# Substitutions in a minibinder against tRNA-splicing endonuclease

The target is an archaeal tRNA-splicing endonuclease.

Target sequence: MAKKKAVKKKVAKKKTTMESKSKRKLVKAMLAETRVITEASDEAREFYNQSRFGSLQGDKVELSLLEALYLVEKKRLEVKSEAGRKISFESYLKKARKVEPNFWIRYLVFKDMRNRGYIVKTALKFGADFRVYDRGIKPGEDHAKWIIFPVHEASVYTWHEFSSKNRVAHSTKKKLLLAIVDDENDVTYYVCNWTKP

Starting binder, the first reference: MTEEERRELEERVREALREPDEARFLARLRAIAARYPGAQFVEDRLPDGDLQTAIFVGPPDDDADGDLFAVFAARTRRGPKLMALLIRAD

This is the structural model for those sequences.
């Protein structure tokens, strides 16, 4: 007579993913190299139409890596690979940091301004300064009021770097804000508009 | 500015931050800035109430190499904050 083997012990835990655990209908999206592309749905287009996330690409919305992460954290978006596989939060951040310098610092500032109710836009180039619209103002209705330069509090600047940022703000008649992220991930904004004599 | 002058400016702004009245605080900052020839005082406010100020001293005009020194003072939801920044010539 054969004797049965001992009881298996098993503990299984699912890893954190770029998927939301919301019971409401989520917008589905795909991570494509340097962008996140939504499904073609009315709910997806509302990201752009209501809040100016991303840009319209036909009947889909193309989101930055910053925007997609924010929407996942807000339980509005589910992001998978092109092959339909789950993407861990850690894997997403690793890719984002390779594509966009200072991604995490920039995300903390992006999130802080969006949580305050401001529309935040960036150029398609990675690492571009943020253009921020006053509350209740959408791109196309009026111009952005601020250019925000996100930095960690331990950063060192050259005159060339500061002068370049200040010159862009001045030439576009915008206020330059320096956004300092401290070691506790809190953001403080400083007004930096200075006119060379 | 010498290192001692930079420390003095920073300390004057820190002392001004103790002023609880906003109008008097701003008046003190303007007076502080006036002590430094060519200094610029900048203020702004975010809609959420955070008051942002800065005093810039330098750099010299186009004919001279020099550092820009800035003292920032903000009244934030977590309390007053101050940051001094020396922006050195390349």
């Amino acid at each position: 007579m054969a004797k049965k083997k001992a009881v298996k012990k098993k503990v299984a835990k699912k890893k954190t993913t770029m998927e939301s655990k919301s019971k409401r209908k989520l917008v589905k999206a795909m991570l494509a190299e340097t962008r996140v592309i939504t499904e073609a749905s009315d709910e997806a287009r509302e990201f752009y139409n209501q809040s100016r996330f991303g840009s319209l690409q036909g009947d889909k919305v193309e989101l930055s890596l910053l925007e997609a992460l924010y929407l996942v954290e807000k339980k509005r978006l589910e992001v998978k690979s092109e092959a339909g596989r789950k993407i861990s939060f850690e894997s997403y951040l690793k890719k984002a940091r390779k594509v966009e310098p200072n991604f995490w610092i920039r995300y903390l500032v992006f999130k802080d301004m969006r949580n305050r109710g401001y529309i935040v836009k960036t150029a398609l180039k990675f690492g571009a300064d943020f253009r921020v619209y006053d509350r209740g103002i959408k791109p196309g209705e009026d111009h952005a009021k601020w250019i925000i330069f996100p930095v960690h509090e331990a950063s060192v600047y050259t005159w060339h770097e500061f002068s370049s940022k200040n010159r862009v703000a001045h030439s576009t008649k915008k206020k330059l804000l320096l956004a300092i992220v401290d070691d506790e991930n809190d953001v403080t904004y400083y007004v930096c508009n200075w006119t060379k004599p | 500015m010498t290192e001692e002058e930079r420390r003095e400016l920073e300390e004057r702004v820190r002392e001004a931050l103790r002023e609880p009245d906003e109008a008097r605080f701003l008046a003190r900052l303007r007076a502080i800035a006036a002590r430094y020839p060519g200094a610029q005082f900048v203020e702004d406010r975010l809609p959420d109430g955070d008051l942002q100020t800065a005093i810039f001293v330098g750099p010299p005009d186009d004919d001279a190499d020099g550092d820009l020194f800035a003292v920032f003072a903000a009244r934030t939801r977590r309390g007053p904050k101050l940051m001094a920044l020396l922006i050195r010539a390349d």

All structures and outcomes here are computed predictions rather than experimental measurements.

## D44E and D48S

Binder Asp44, in strand 1, forms a salt bridge with target Lys175 and touches Val191. Binder Asp48, in a loop, pairs with target Arg116 and Arg135. Is the D44E/D48S variant expected to weaken or strengthen association?

Prediction: It weakens it greatly, and the reference stays. No reliable binding mode emerges. Serine removes a charge and glutamate moves one outward, so either could disrupt the pairing.

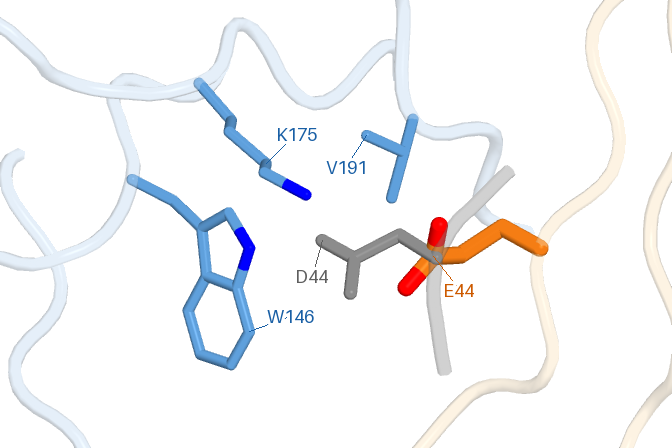
D44E, with the old side chain gray, the new one orange, and target Trp146, Lys175 and Val191 blue. Dashes in these pictures mark polar contacts in a single prediction; some don't hold up in repeat predictions, and the text doesn't count them.

## Q40R, Q52L and F56G

Binder Gln40 (strand 1) and Gln52 (strand 2) hydrogen-bond to the target backbone at Thr195 and Tyr189, respectively. Binder Phe56 (strand 2) lies against target Phe162, Cys192 and Trp194. How do these substitutions affect the computed favorability of binding?

Prediction: It goes down, so none is kept. The binder's placement becomes uncertain, and no single substitution can be blamed.

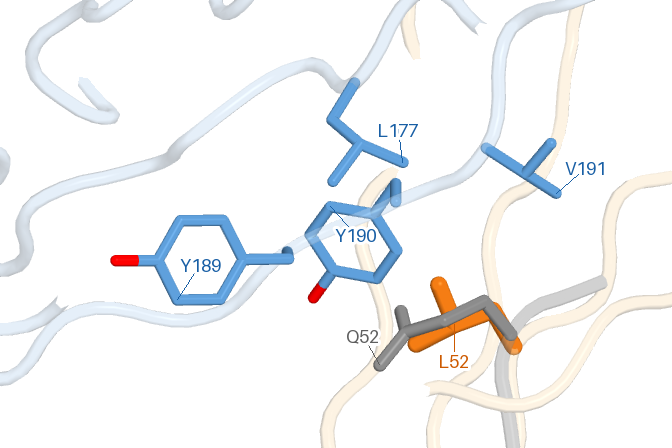
Q52L beside target Leu177, Tyr189, Tyr190 and Val191.

## D50S

Binder Asp50, in strand 2, forms a salt bridge with target Arg116. Which is predicted to bind more tightly, the D50S variant or the reference?

Prediction: The reference does, and it stays. The variant has no dependable docked position, probably because neutral serine cannot replace the attraction between carboxylate and arginine.

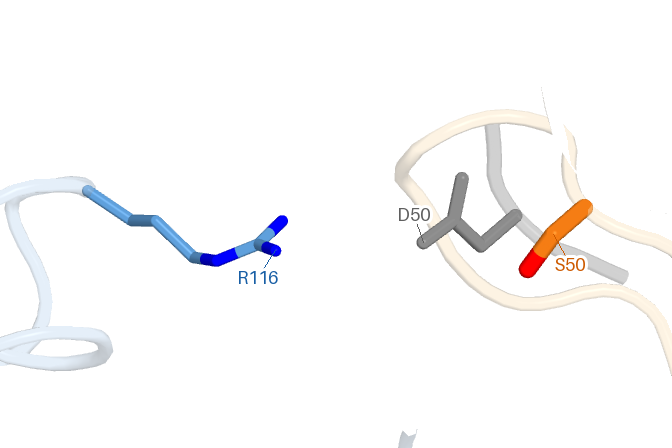
D50S beside target Arg116.

## Q52L

Binder Gln52 rests against target Tyr189 and Val191 and hydrogen-bonds to the Tyr189 backbone. How does predicted affinity change with Q52L alone?

Prediction: It rises, and this variant becomes the reference. Leucine touches both residues without the hydrogen bond, suggesting that this patch prefers a nonpolar partner. Binder Asp44 and Asp48 gain hydrogen bonds to target Trp146 and Tyr118, respectively, while binder Arg88 loses its backbone bond to target Trp159.

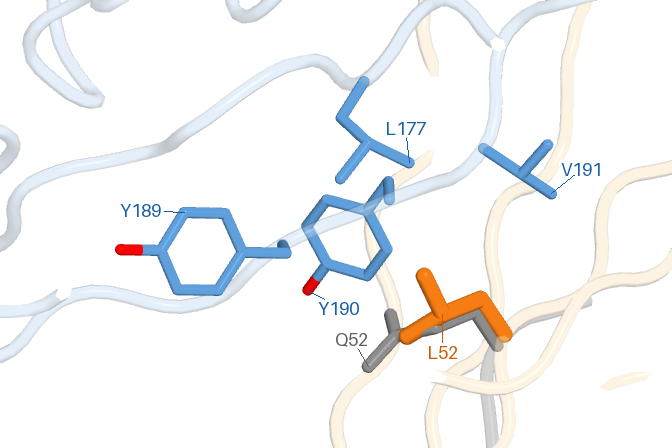
Q52L with target Leu177, Tyr189, Tyr190 and Val191.

## F56V

The ring of binder Phe56 now contacts target Cys192 and Trp194. Does F56V weaken or strengthen the modelled association?

Prediction: It weakens it greatly, and the reference stays. No convincing complex emerges. With its present neighbors, the smaller valine may leave the ring's space poorly filled.

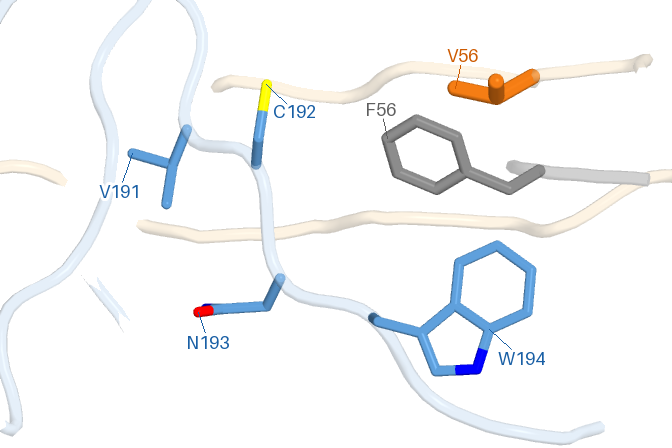
F56V near target Val191, Cys192, Asn193 and Trp194.

## L85Y

Binder Leu85, in strand 4, nestles against target Tyr157 and Phe162. How does L85Y affect the computed favorability of binding?

Prediction: It goes down, so leucine stays. Tyrosine still touches target Tyr157 and hydrogen-bonds to the backbone of Ser155 and Tyr157, but loses Phe162. The new bonds may not repay the lost packing and the cost of stripping water from the hydroxyl.

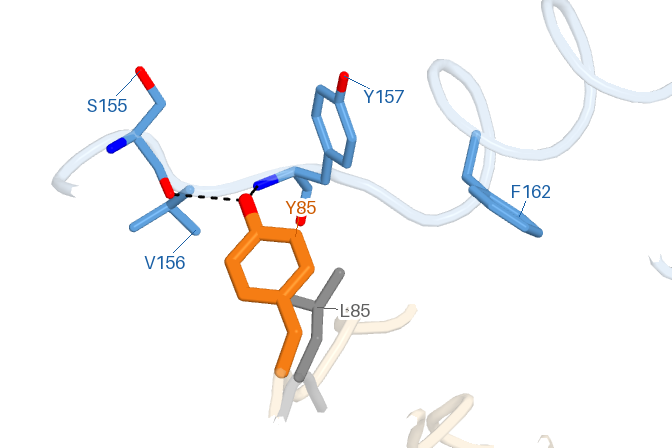
L85Y among target Ser155, Val156, Tyr157 and Phe162.

## L68M, K81L and A89F

Binder Leu68 (strand 3) contacts target Trp159 and Trp194, binder Lys81 (strand 4) contacts target Thr188 and Tyr190, and binder Ala89 (a loop) grazes target Trp159. Which is expected to bind more tightly, this variant or the reference?

Prediction: The reference does, by far, and it stays. The variant cannot be placed reliably, so its contacts offer no explanation.

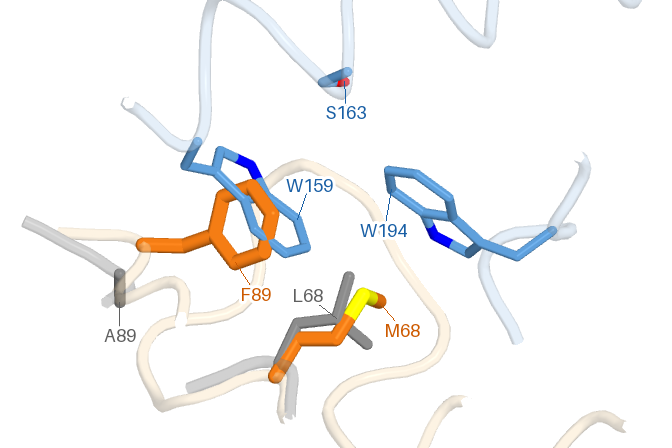
L68M and A89F laid onto the earlier design's pose, near target Trp159, Ser163 and Trp194.

## T53V and M83H

Binder Thr53 (strand 2) only brushes target Val191, while binder Met83 (strand 4) lies on target Ile180 and Tyr190. How does predicted affinity change with this pair?

Prediction: It rises, and both substitutions are carried forward. Valine remains peripheral, while histidine keeps methionine's partners and adds target Glu153. A polar ring may suit this border between nonpolar and charged surface, though neither substitution is tested alone. Binder Phe56 also regains target Phe162.

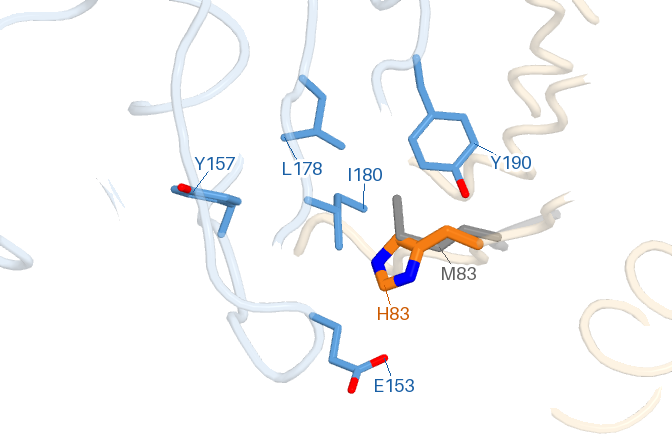
M83H among target Glu153, Ile180 and Tyr190.

## V42A, A54G and F56V

Binder Val42 (strand 1) contacts target Val191, which binder Ala54 (strand 2) scarcely reaches. Binder Phe56 meets target Phe162, Cys192 and Trp194. Does this variant weaken or strengthen the modelled association?

Prediction: It strengthens it and becomes the reference. Binder Ala42 touches target Val191 and Asn193, and binder Val56 touches target Phe162 and Trp194. Since F56V alone fares badly in an earlier reference, its effect appears to depend on context. Shrinking several side chains together may let the sheet settle against the target.

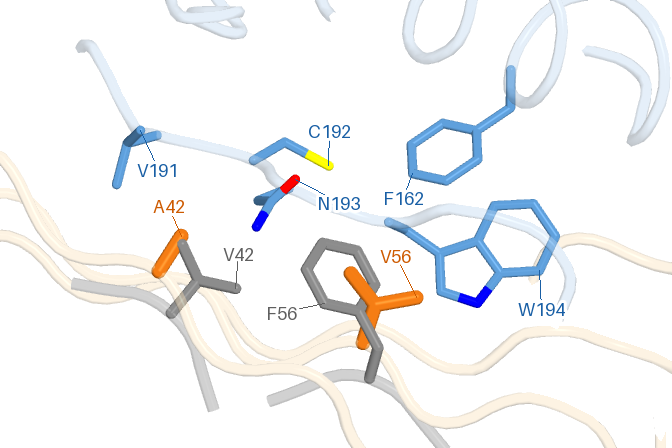
F56V and V42A near target Phe162, Val191, Asn193 and Trp194.

## G58P

Binder Gly58, in a loop, hardly contacts target Trp194. How does G58P affect the computed favorability of binding?

Prediction: It is essentially unaffected, and the reference stays. Proline leans on target Trp194 and binder Arg88 gains a backbone hydrogen bond with target Tyr157, but these additions bring no clear benefit.

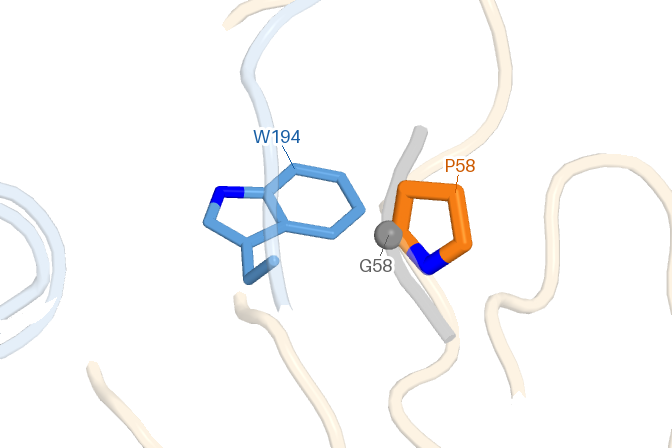
G58P beside target Trp194.

## Q40Y

Binder Gln40 lies against target Trp194 and hydrogen-bonds to the Thr195 backbone. Which is predicted to bind more tightly, the Q40Y variant or the reference?

Prediction: The reference does, by a wide margin, and it stays. Tyrosine touches target Trp194, Thr195 and Lys196 but loses the hydrogen bond. Binder Ala42, Asp44 and Val56 each lose an interaction too, suggesting that the bulky ring shifts the sheet.

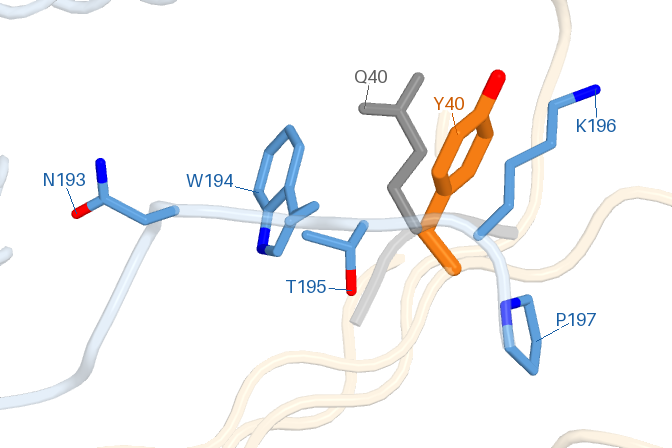
Q40Y near target Trp194, Thr195 and Lys196.

## E43R

Binder Glu43, in strand 1, makes only glancing contact with target Lys175 and Val191. How does predicted affinity change with E43R?

Prediction: It falls, so glutamate stays. Arginine merely skims target Val191, and binder Leu46 loses contact with target Tyr189. Reversing the charge near target Lys175 may turn attraction into repulsion.

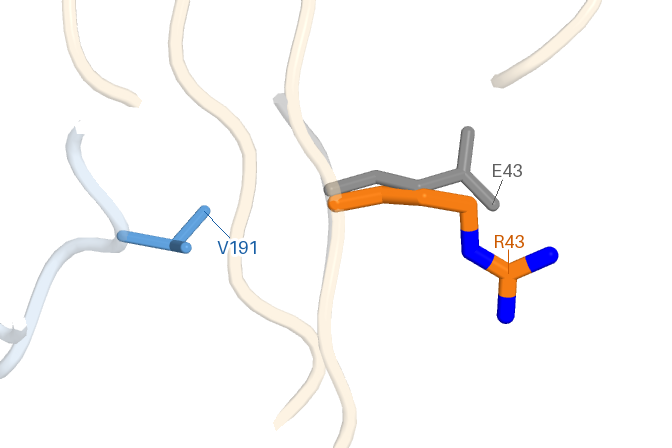
E43R beside target Val191.

## D48L and H83Y

Binder Asp48 pairs with target Arg116, and binder His83 touches target Glu153, Ile180 and Tyr190. Is this variant expected to weaken or strengthen association?

Prediction: It weakens it greatly, and neither substitution is kept. No trustworthy arrangement emerges. Losing the charge at binder position 48 is a plausible cause, shared with D44E/D48S, but the larger tyrosine could also contribute.

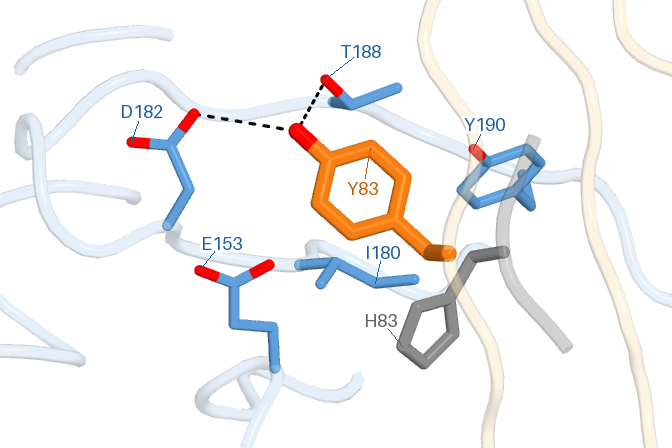
H83Y among target Glu153, Ile180 and Tyr190.

## P47R

Binder Pro47, in the loop after strand 1, rests on target Tyr118 and Trp146. How does P47R affect the computed favorability of binding?

Prediction: It goes up, and this variant becomes the reference. Arginine forms a salt bridge with target Asp134 and hydrogen-bonds to the Gly117 backbone. It still touches target Tyr118 and bonds to it through its own backbone. Its reach and charge probably exploit polar partners that proline cannot.

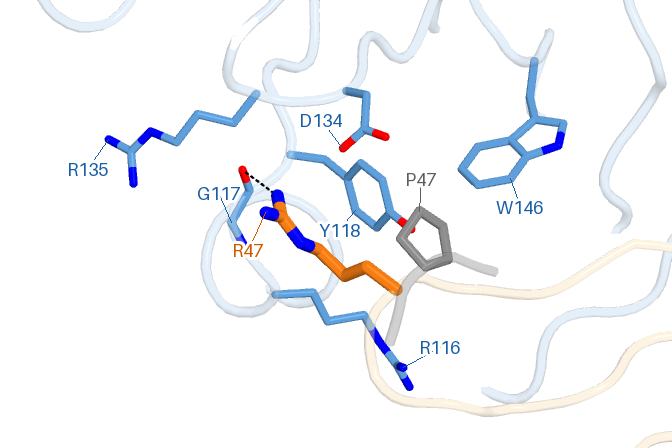
P47R among target Gly117, Tyr118, Asp134 and Trp146.

## L52W and R78H

Binder Leu52 contacts target Tyr189, Tyr190 and Val191, while binder Arg78, in a loop, touches target Asp186. Which is expected to bind more tightly, this variant or the reference?

Prediction: The reference does, by far, and it stays. Tryptophan reaches target Trp146 and Leu177 but gives up Val191, and histidine finds no lasting partner. Excess bulk, the loss of a positive charge near target Asp186, or both may be responsible.

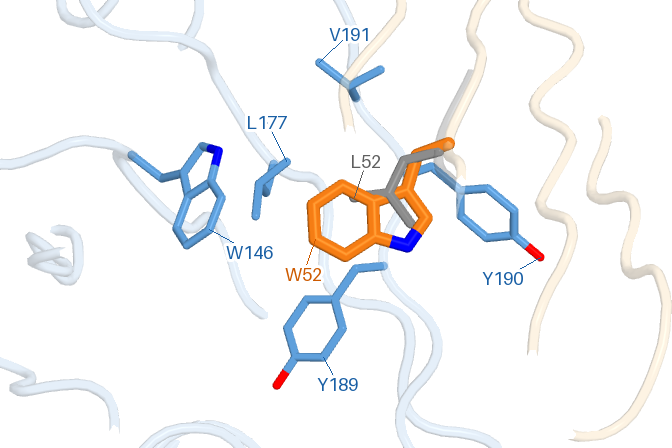
L52W among target Trp146, Leu177, Tyr189, Tyr190 and Val191.

## V53F

Binder Val53 lies at the fringe of target Tyr190 and Val191. How does predicted affinity change with V53F?

Prediction: It holds about steady, and valine stays. Phenylalanine makes equally little contact, probably because this side chain points away from the interface.

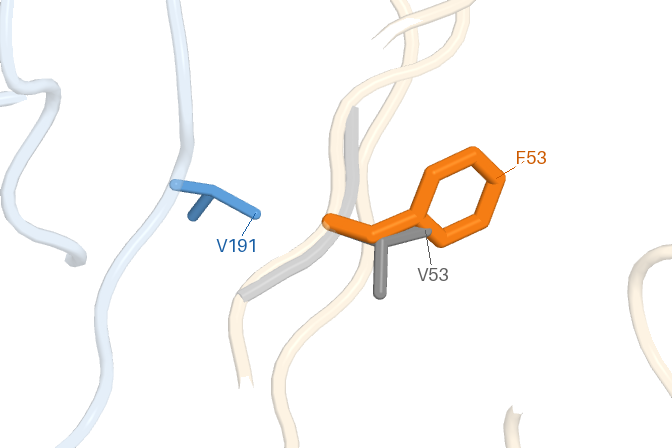
V53F near target Val191.

## R47P and L52F

Binder Arg47 engages target Gly117, Tyr118 and Asp134, and binder Leu52 covers target Tyr189 through Val191. Does this variant weaken or strengthen the modelled association?

Prediction: It weakens it greatly, and the reference stays. Proline touches target Trp146 but forfeits arginine's polar bonds, which probably explains part of the drop. Phenylalanine keeps leucine's partners, yet binder Ala42 loses contact with target Val191 through Asn193, so added bulk may matter too.

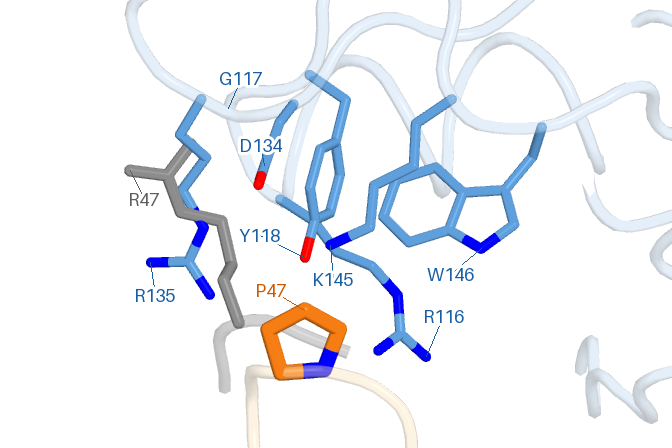
R47P among target Gly117, Tyr118, Asp134 and Trp146.

## What this target wants from a binder

The best design carries V42A, P47R, Q52L, T53V, A54G, F56V and M83H. Its interface is modelled with confidence, and it is predicted to bind far better than the starting design.

Final sequence: MTEEERRELEERVREALREPDEARFLARLRAIAARYPGAQFAEDRLRDGDLLVGIVVGPPDDDADGDLFAVFAARTRRGPKLHALLIRAD

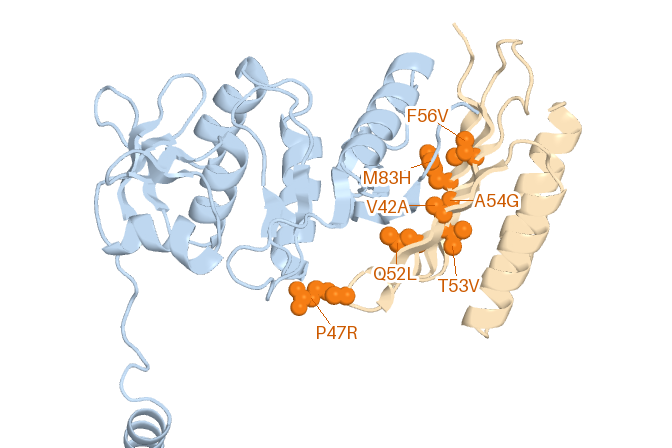
The final complex, with the target pale blue, the binder pale orange and the side chains that differ from the start as orange spheres.

The predictions favor a binder sheet fitted closely to the target stretch from Thr188 to Trp194. Binder position 52 suits a medium nonpolar side chain such as leucine, while small residues at 42, 54 and 56 succeed as a group. Binder Leu68, Phe72, Leu85 and Ile87 cover the target's aromatic surface, and binder His83 meets target Ile180 and Tyr190.

Around this core, the predictions favor matched polar partners. Binder Gln40 bonds to the target Thr195 backbone, binder Glu43 and Asp44 lie near target Lys175, binder Arg47 pairs with target Asp134, and binder Asp48 and Asp50 pair with target Arg116.

In the binder, the predictions disfavor neutralizing or reversing those acidic charges, placing tyrosine at 40 or 85, and shrinking position 56 alone. Aromatic rings at 52 also look unfavorable, although they appear only alongside other substitutions.